# Fitting a minibinder to the strands and loops of Glr2111

The site on Glr2111, a protein from Cyanophyceae, poses a problem of mixed chemistry. Greasy side chains sit among histidines, charged groups and exposed backbone, so a binder must cover hydrophobic surface without stranding polar atoms.

Target sequence: MKISLDQVAPVPVTHDPRLNKRVLVKDADARSNLKMLNHARMEPGESFRAHSHASMEEVFYFLEGQGEFCLGDQYLTVSAGDCVLVSAGTAQSCCNTGTRPLVFLAFGVAL

Starting sequence of the 78-residue binder: SEDEEAERLVKRLVKEFEEIAERKGSVEDFEELERKALKAVKKEKSADRRVRLGRLLIRISFALGELAGLFGDENAHF

Folding the sequences together gives this model.
Amino acid sequence: MKISLDQVAPVPVTHDPRLNKRVLVKDADARSNLKMLNHARMEPGESFRAHSHASMEEVFYFLEGQGEFCLGDQYLTVSAGDCVLVSAGTAQSCCNTGTRPLVFLAFGVAL
Amino acid sequence: SEDEEAERLVKRLVKEFEEIAERKGSVEDFEELERKALKAVKKEKSADRRVRLGRLLIRISFALGELAGLFGDENAHF
């Protein structure tokens, strides 16, 4: 299957409905433990509620912008080309600390 | 100066977070601080102060996430 970003309408993020995402790959589309692949955009100053997943790994790949990503108790500066692996059970949050949109892919794999 | 005022604001907001956290404040306390911090970061011209305000917003997001029970919530993904 092929999905183009411009064909997908944004939807609210469940845990933080002030934010939007575009769902590119859903759980039902995959035969593997892939749970989702989403595209997201955060405006300057936006952050998401911190959370963790007991039985899923989540990967962020940053496409544009600059932000601060909190991985457990570590702060990481993130920008285009950076990849963050969030292991199951590790807390995560992020804030767009730049002046341009922070754009990333996020995908999750169930354990 | 404008720089000194901005520096005092960042320090005051961080201190407010610490005070709210120390007294185990409410969701409403943290949400009010979140609004103040967001307003400050949108106006901030210094990259260093934007990072410090962003980290404060993350700390607030951790407090709110804990109070909302989001740690271990499989539905809380992007």
């Amino acid at each position: 299957m092929k999905i183009s970003l411009d064909q997908v309408a944004p939807v609210p993020v469940t845990h933080d409905p002030r934010l939007n995402k575009r769902v590119l790959v859903k759980d039902a589309d995959a035969r593997s433990n892939l749970k989702m692949l989403n595209h997201a955009r955060m405006e300057p100053g936006e952050s998401f509620r911190a959370h963790s997943h007991a039985s899923m790994e989540e990967v962020f790949y940053f496409l544009e912008g600059q932000g601060e990503f909190c991985l457990g108790d570590q702060y990481l500066t993130v920008s285009a080309g950076d990849c963050v692996l969030v292991s199951a059970g590790t807390a995560q949050s992020c804030c767009n600390t730049g002046t341009r949109p922070l754009v990333f892919l996020a995908f999750g794999v169930a354990l | 100066s404008e720089d000194e005022e901005a520096e005092r604001l960042v320090k005051r907001l961080v201190k407010e977070f610490e005070e709210i956290a120390e007294r185990k404040g409410s969701v409403e306390d943290f949400e009010e601080l979140e609004r103040k911090a967001l307003k400050a970061v949108k106006k901030e011209k210094s990259a260093d102060r934007r990072v410090r305000l962003g980290r404060l917003l993350i700390r607030i997001s951790f407090a709110l996430g804990e109070l909302a029970g989001l740690f271990g919530d499989e539905n809380a993904h992007f």

The structures and outcomes here come from a structural model and remain untested predictions. Each variant makes substitutions in the binder and is compared with the parent sequence, the best design so far.

## Helix 3 and the C-terminal tail

What does I58M+S61N do?

Prediction: The calculation has no preference. Binder Met58 keeps the isoleucine's contacts around target Cys70 and Tyr75, adding Phe69 and Ser93. Binder Asn61 retains the hydrogen bond to target Ser47 and adds bonds to Arg49 and the Phe48 backbone. More contacts bring no net gain.

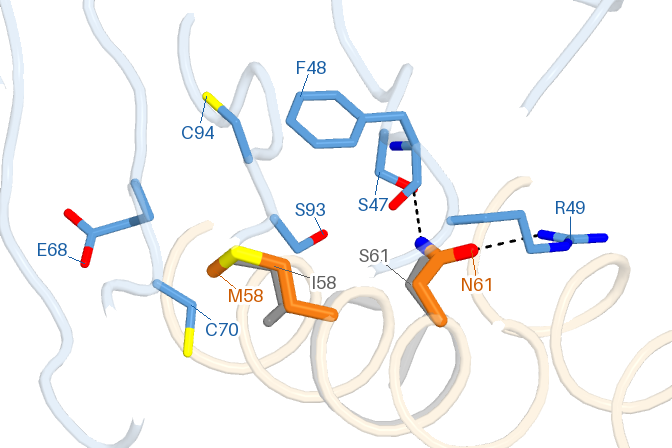
I58M+S61N near target Ser47, Arg49 and Cys70, with old side chains gray, new ones orange and target residues blue. In every panel, a dashed line is a polar contact in that particular model; the description keeps to bonds found in a majority of the models.

How does E74T+A76V fare in the tail?

Prediction: It is neither favored nor disfavored. Binder Thr74 loses the glutamate's hydrogen bond to target Ser55 and only grazes His53. Binder Val76 still rests against target His15 and His51, but its backbone now bonds to His53 instead.

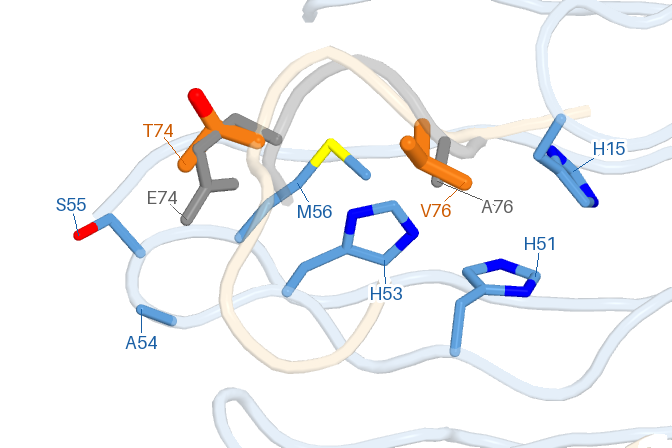
E74T+A76V with target His15, His51, His53 and Ser55.

What happens with F78Y at the binder's tip?

Prediction: The calculation rates it level with the parent sequence. Like phenylalanine, tyrosine nestles among target Val13, Ala40, Phe48 and Phe104. It adds Leu19 but loses His15 and the backbone hydrogen bonds to Lys21 and Glu58. This largely hydrophobic pocket seems to accept either ring.

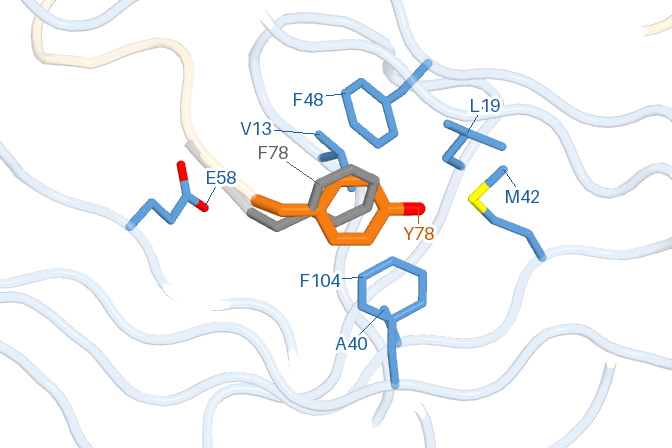
F78Y among target Val13, Leu19, Phe48 and Phe104.

And A68L, on helix 3?

Prediction: This variant is favored by the calculation and becomes the parent sequence. The alanine has no steady target contact, and leucine merely brushes target Arg49, which hardly explains the gain. Binder Glu74 now lies against target Ala54 and Ser55, so the effect may be indirect, through the seating of the tail.

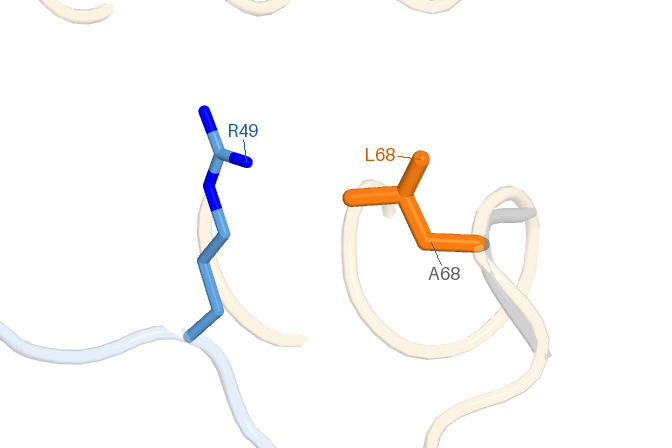
A68L beside target Arg49.

What does A76V do alone, with binder Leu68 in place?

Prediction: The calculation is indifferent. Valine reproduces alanine's contacts with target His15 and His51 and its backbone hydrogen bonds to His51 and His53. The extra methyl groups appear to fit without finding anything new.

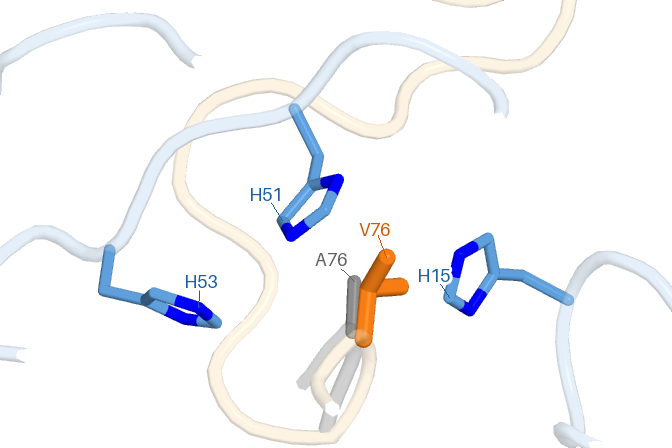
A76V with target His15, His51 and His53.

## The surroundings of target Arg49 and the histidine loop

How does the aromatic pair L64F+H77F compare?

Prediction: It ties with the parent sequence. Binder Phe64 leans on target Arg49 as leucine does. Binder Phe77 keeps the histidine's contacts with target Met36 and Met56 and extends to Lys35 and His53, with no overall benefit.

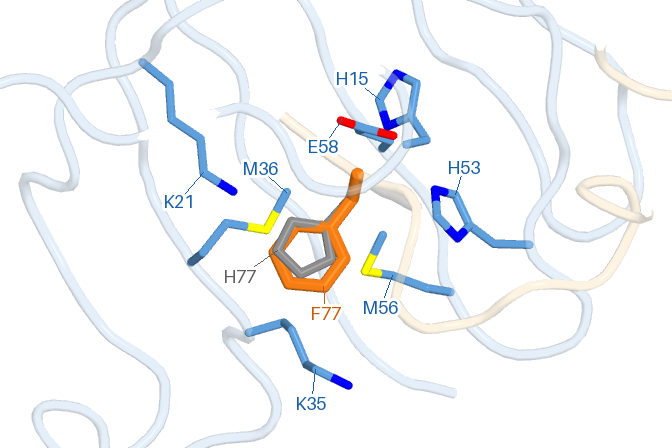
H77F near target Lys35, Met36, His53 and Met56.

What follows from D73F in the tail?

Prediction: The calculation disfavors it. Both residues use their backbone to bond with target Ser52 and His53, while neighboring binder Glu74 loses its packing against target Ala54 and Ser55. The ring gains no contact, and may suit this polar turn less well than aspartate.

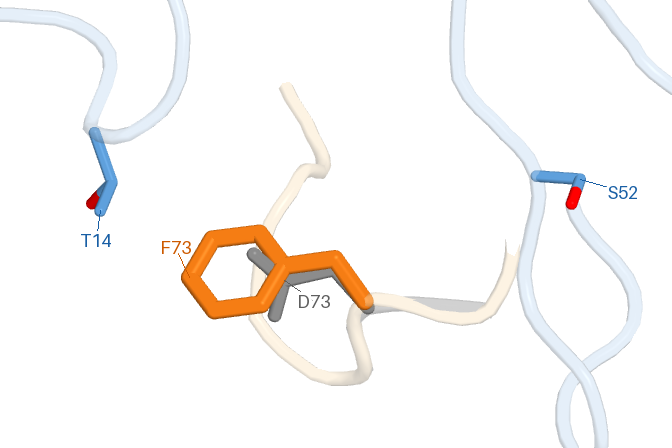
D73F with target Thr14 and Ser52.

What about E34S+F71L, in helix 2 and the tail?

Prediction: The pair is disfavored. Binder Ser34 cannot replace the glutamate's salt bridge to target Arg18. Binder Leu71 still touches target Ala50 and His51 but, unlike phenylalanine, misses Ala91. Either loss could be responsible.

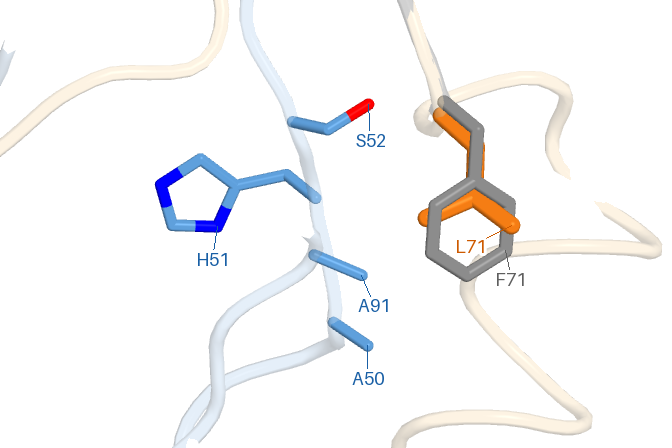
F71L near target Ala50, His51 and Ala91.

## Helix 2 and the rim of the site

What comes of V41I+K42R?

Prediction: The calculation favors this variant, and both substitutions join the parent sequence. Binder Ile41 keeps valine's contact with target Gly45 and also reaches Thr97. Where lysine only skims target Pro44, binder Arg42 hydrogen-bonds to its backbone. Both plausibly secure this rim, though their contributions cannot be separated.

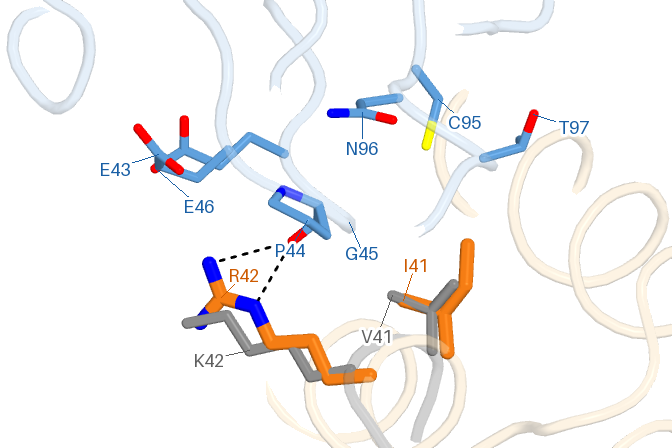
V41I+K42R with target Pro44, Gly45 and Thr97.

How is L70Q+H77K received in the tail?

Prediction: It is disfavored by the calculation. Binder Gln70 gains a hydrogen bond to the target His15 backbone but gives up leucine's packing on His15 and Arg49. Binder Lys77 still touches target Met36 and Met56, placing a charge by greasy side chains. Lost packing or that charge could explain the result.

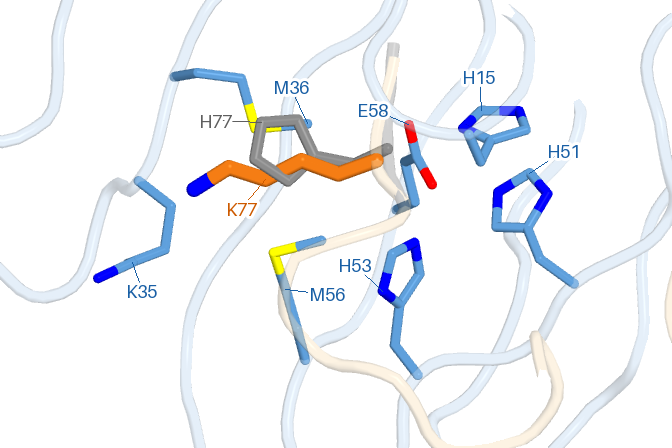
H77K near target Met36, His53 and Met56.

What does R59T do on helix 3?

Prediction: The calculation sees little difference. Threonine turns a marginal contact with target Tyr75 into a hydrogen bond. Meanwhile binder Glu34 loses its salt bridge to target Arg49, which may offset any benefit.

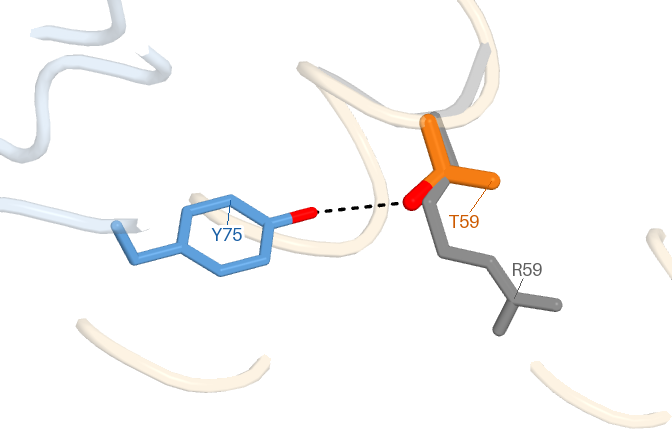
R59T beside target Tyr75.

## The hydrophobic patches

How does I58L+F78M compare?

Prediction: The calculation disfavors the combination. Binder Leu58 trades contact with target Cys70 for Ser93. Binder Met78 stays in the pocket and reaches target Phe60, but loses His15, Ala40 and the backbone bond to Glu58. A flexible chain may fill the space less well than a ring, although the leucine could also contribute.

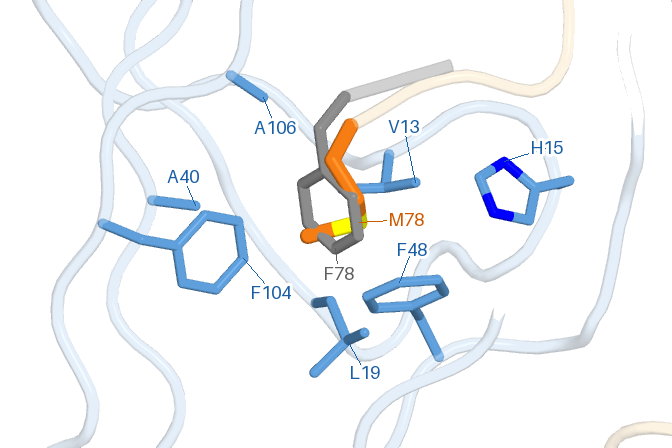
F78M among target Val13, Leu19, Phe48 and Phe104.

And F62W, on helix 3?

Prediction: Neither version is preferred. Tryptophan covers the same target residues as phenylalanine (Ala50, Cys70, Ala91 and Ser93) and spreads to Gly72 and Gln92. The patch apparently has room for a larger ring without rewarding it.

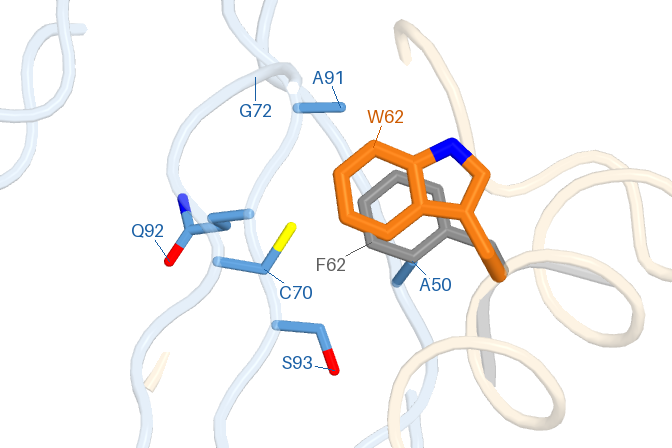
F62W with target Ala50, Cys70, Ala91 and Gln92.

What does H77W do in the tail?

Prediction: The result is essentially unchanged. Tryptophan keeps target Met36 and Met56, adds Lys35 and His53, and bonds to His15 through its backbone. Binder Phe78 loses its backbone bond to target Glu58. Here too, extra bulk seems merely tolerated.

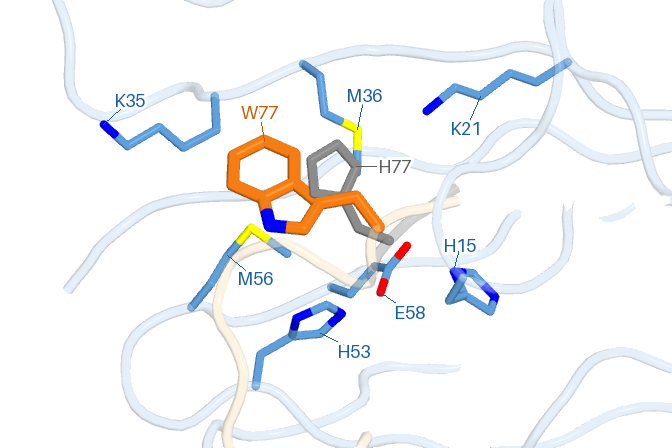
H77W near target Lys35, Met36, His53 and Met56.

## Polar contacts across the interface

Where does L64R+F78N land?

Prediction: It is strongly disfavored by the calculation. Binder Arg64 replaces a neutral leucine with a positive charge beside target Arg49, and binder Glu31 loses its salt bridge to that arginine. Binder Asn78 abandons the ring's hydrophobic contacts, scarcely touching target Lys21, Met36 and Asn38. Repulsion and a vacated pocket are both plausible causes.

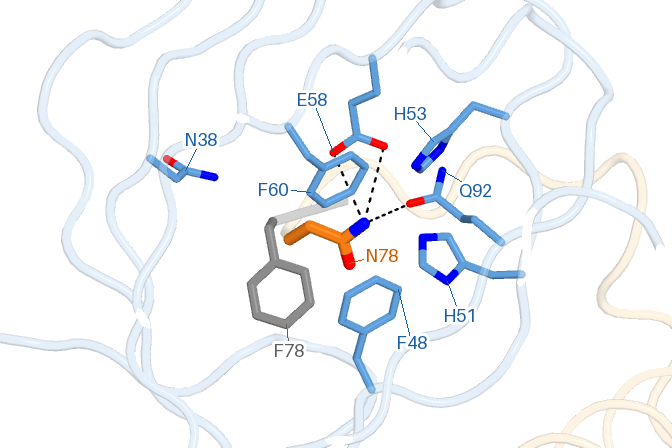
F78N with target Asn38, Phe48, Glu58 and Phe60.

What about L38Y+L64R, across helices 2 and 3?

Prediction: The calculation strongly disfavors this pair too. Binder Tyr38 keeps leucine's contact with target Gly45 and adds Glu46. Binder Arg64 again crowds target Arg49, and the bonds from binder Glu31 and Arg42 disappear, as in the previous variant. The shared arginine is the likeliest cause, though it is never tested alone.

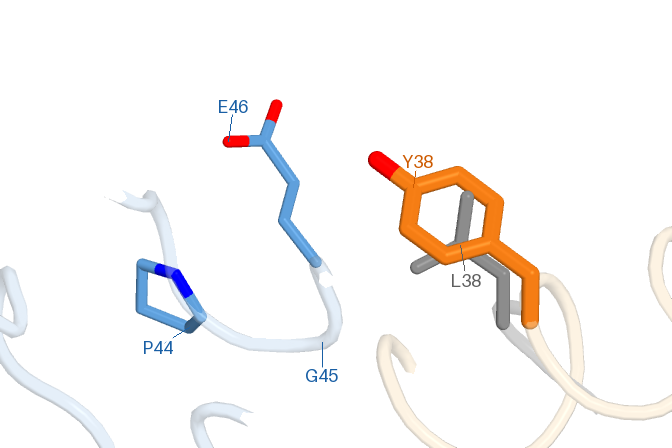
L38Y near target Pro44, Gly45 and Glu46.

How does R55Q+E74D fare?

Prediction: The calculation calls it about even. Binder Gln55 replaces a salt bridge to target Glu68 with a hydrogen bond and stays against Tyr75. Binder Asp74 packs less widely than glutamate but still bonds to the backbone of target Ala54 and Ser55. Keeping these polar partners may be enough.

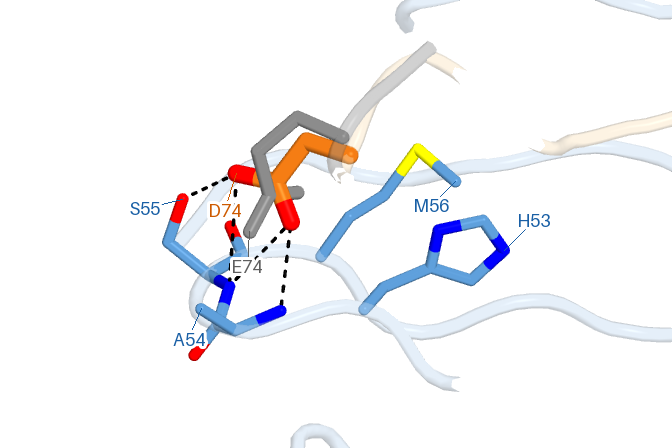
E74D with target His53, Ala54 and Ser55.

## What the target asks of a binder

The best design carries V41I+K42R+A68L. The calculation strongly favors it over the starting sequence and is confident in its predicted interface.

Final sequence: SEDEEAERLVKRLVKEFEEIAERKGSVEDFEELERKALKAIRKEKSADRRVRLGRLLIRISFALGELLGLFGDENAHF

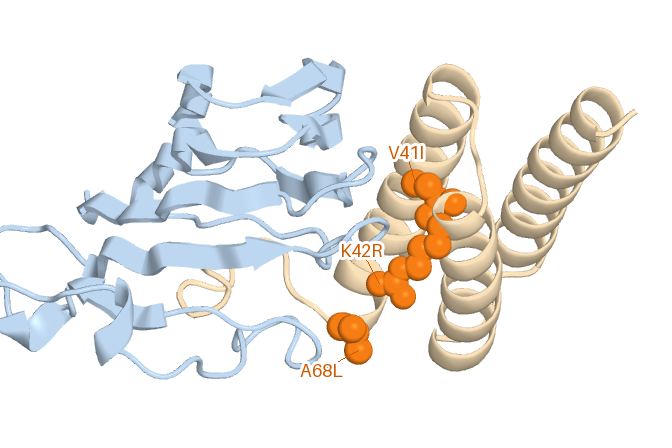
The final complex, with the target pale blue, the binder pale orange and the side chains changed by V41I+K42R+A68L as orange spheres.

The predictions favor a hydrophobic helix 3 face, with binder Ile58 and an aromatic residue at 62 covering the patch around target Cys70. In the binder's tail, they favor phenylalanine or tyrosine at 78 for the pocket lined by target Val13, Phe48 and Phe104. They also support keeping binder Leu70 and Phe71 against target His51, and Asp73 in the stretch whose backbone bonds to target Ser52 and His53.

On helix 2, the preferred design has binder Glu31 and Glu34 facing the target's arginines, with Ile41 and Arg42 along the loop at target Pro44 and Gly45. Leucine is favored over alanine at binder position 68 despite little direct contact.

The main things to avoid appear to be positive charge at binder position 64, a nonaromatic residue at 78 and phenylalanine at 73, although only the last is tested alone. Larger rings at binder positions 62 and 77 add contacts but no predicted advantage.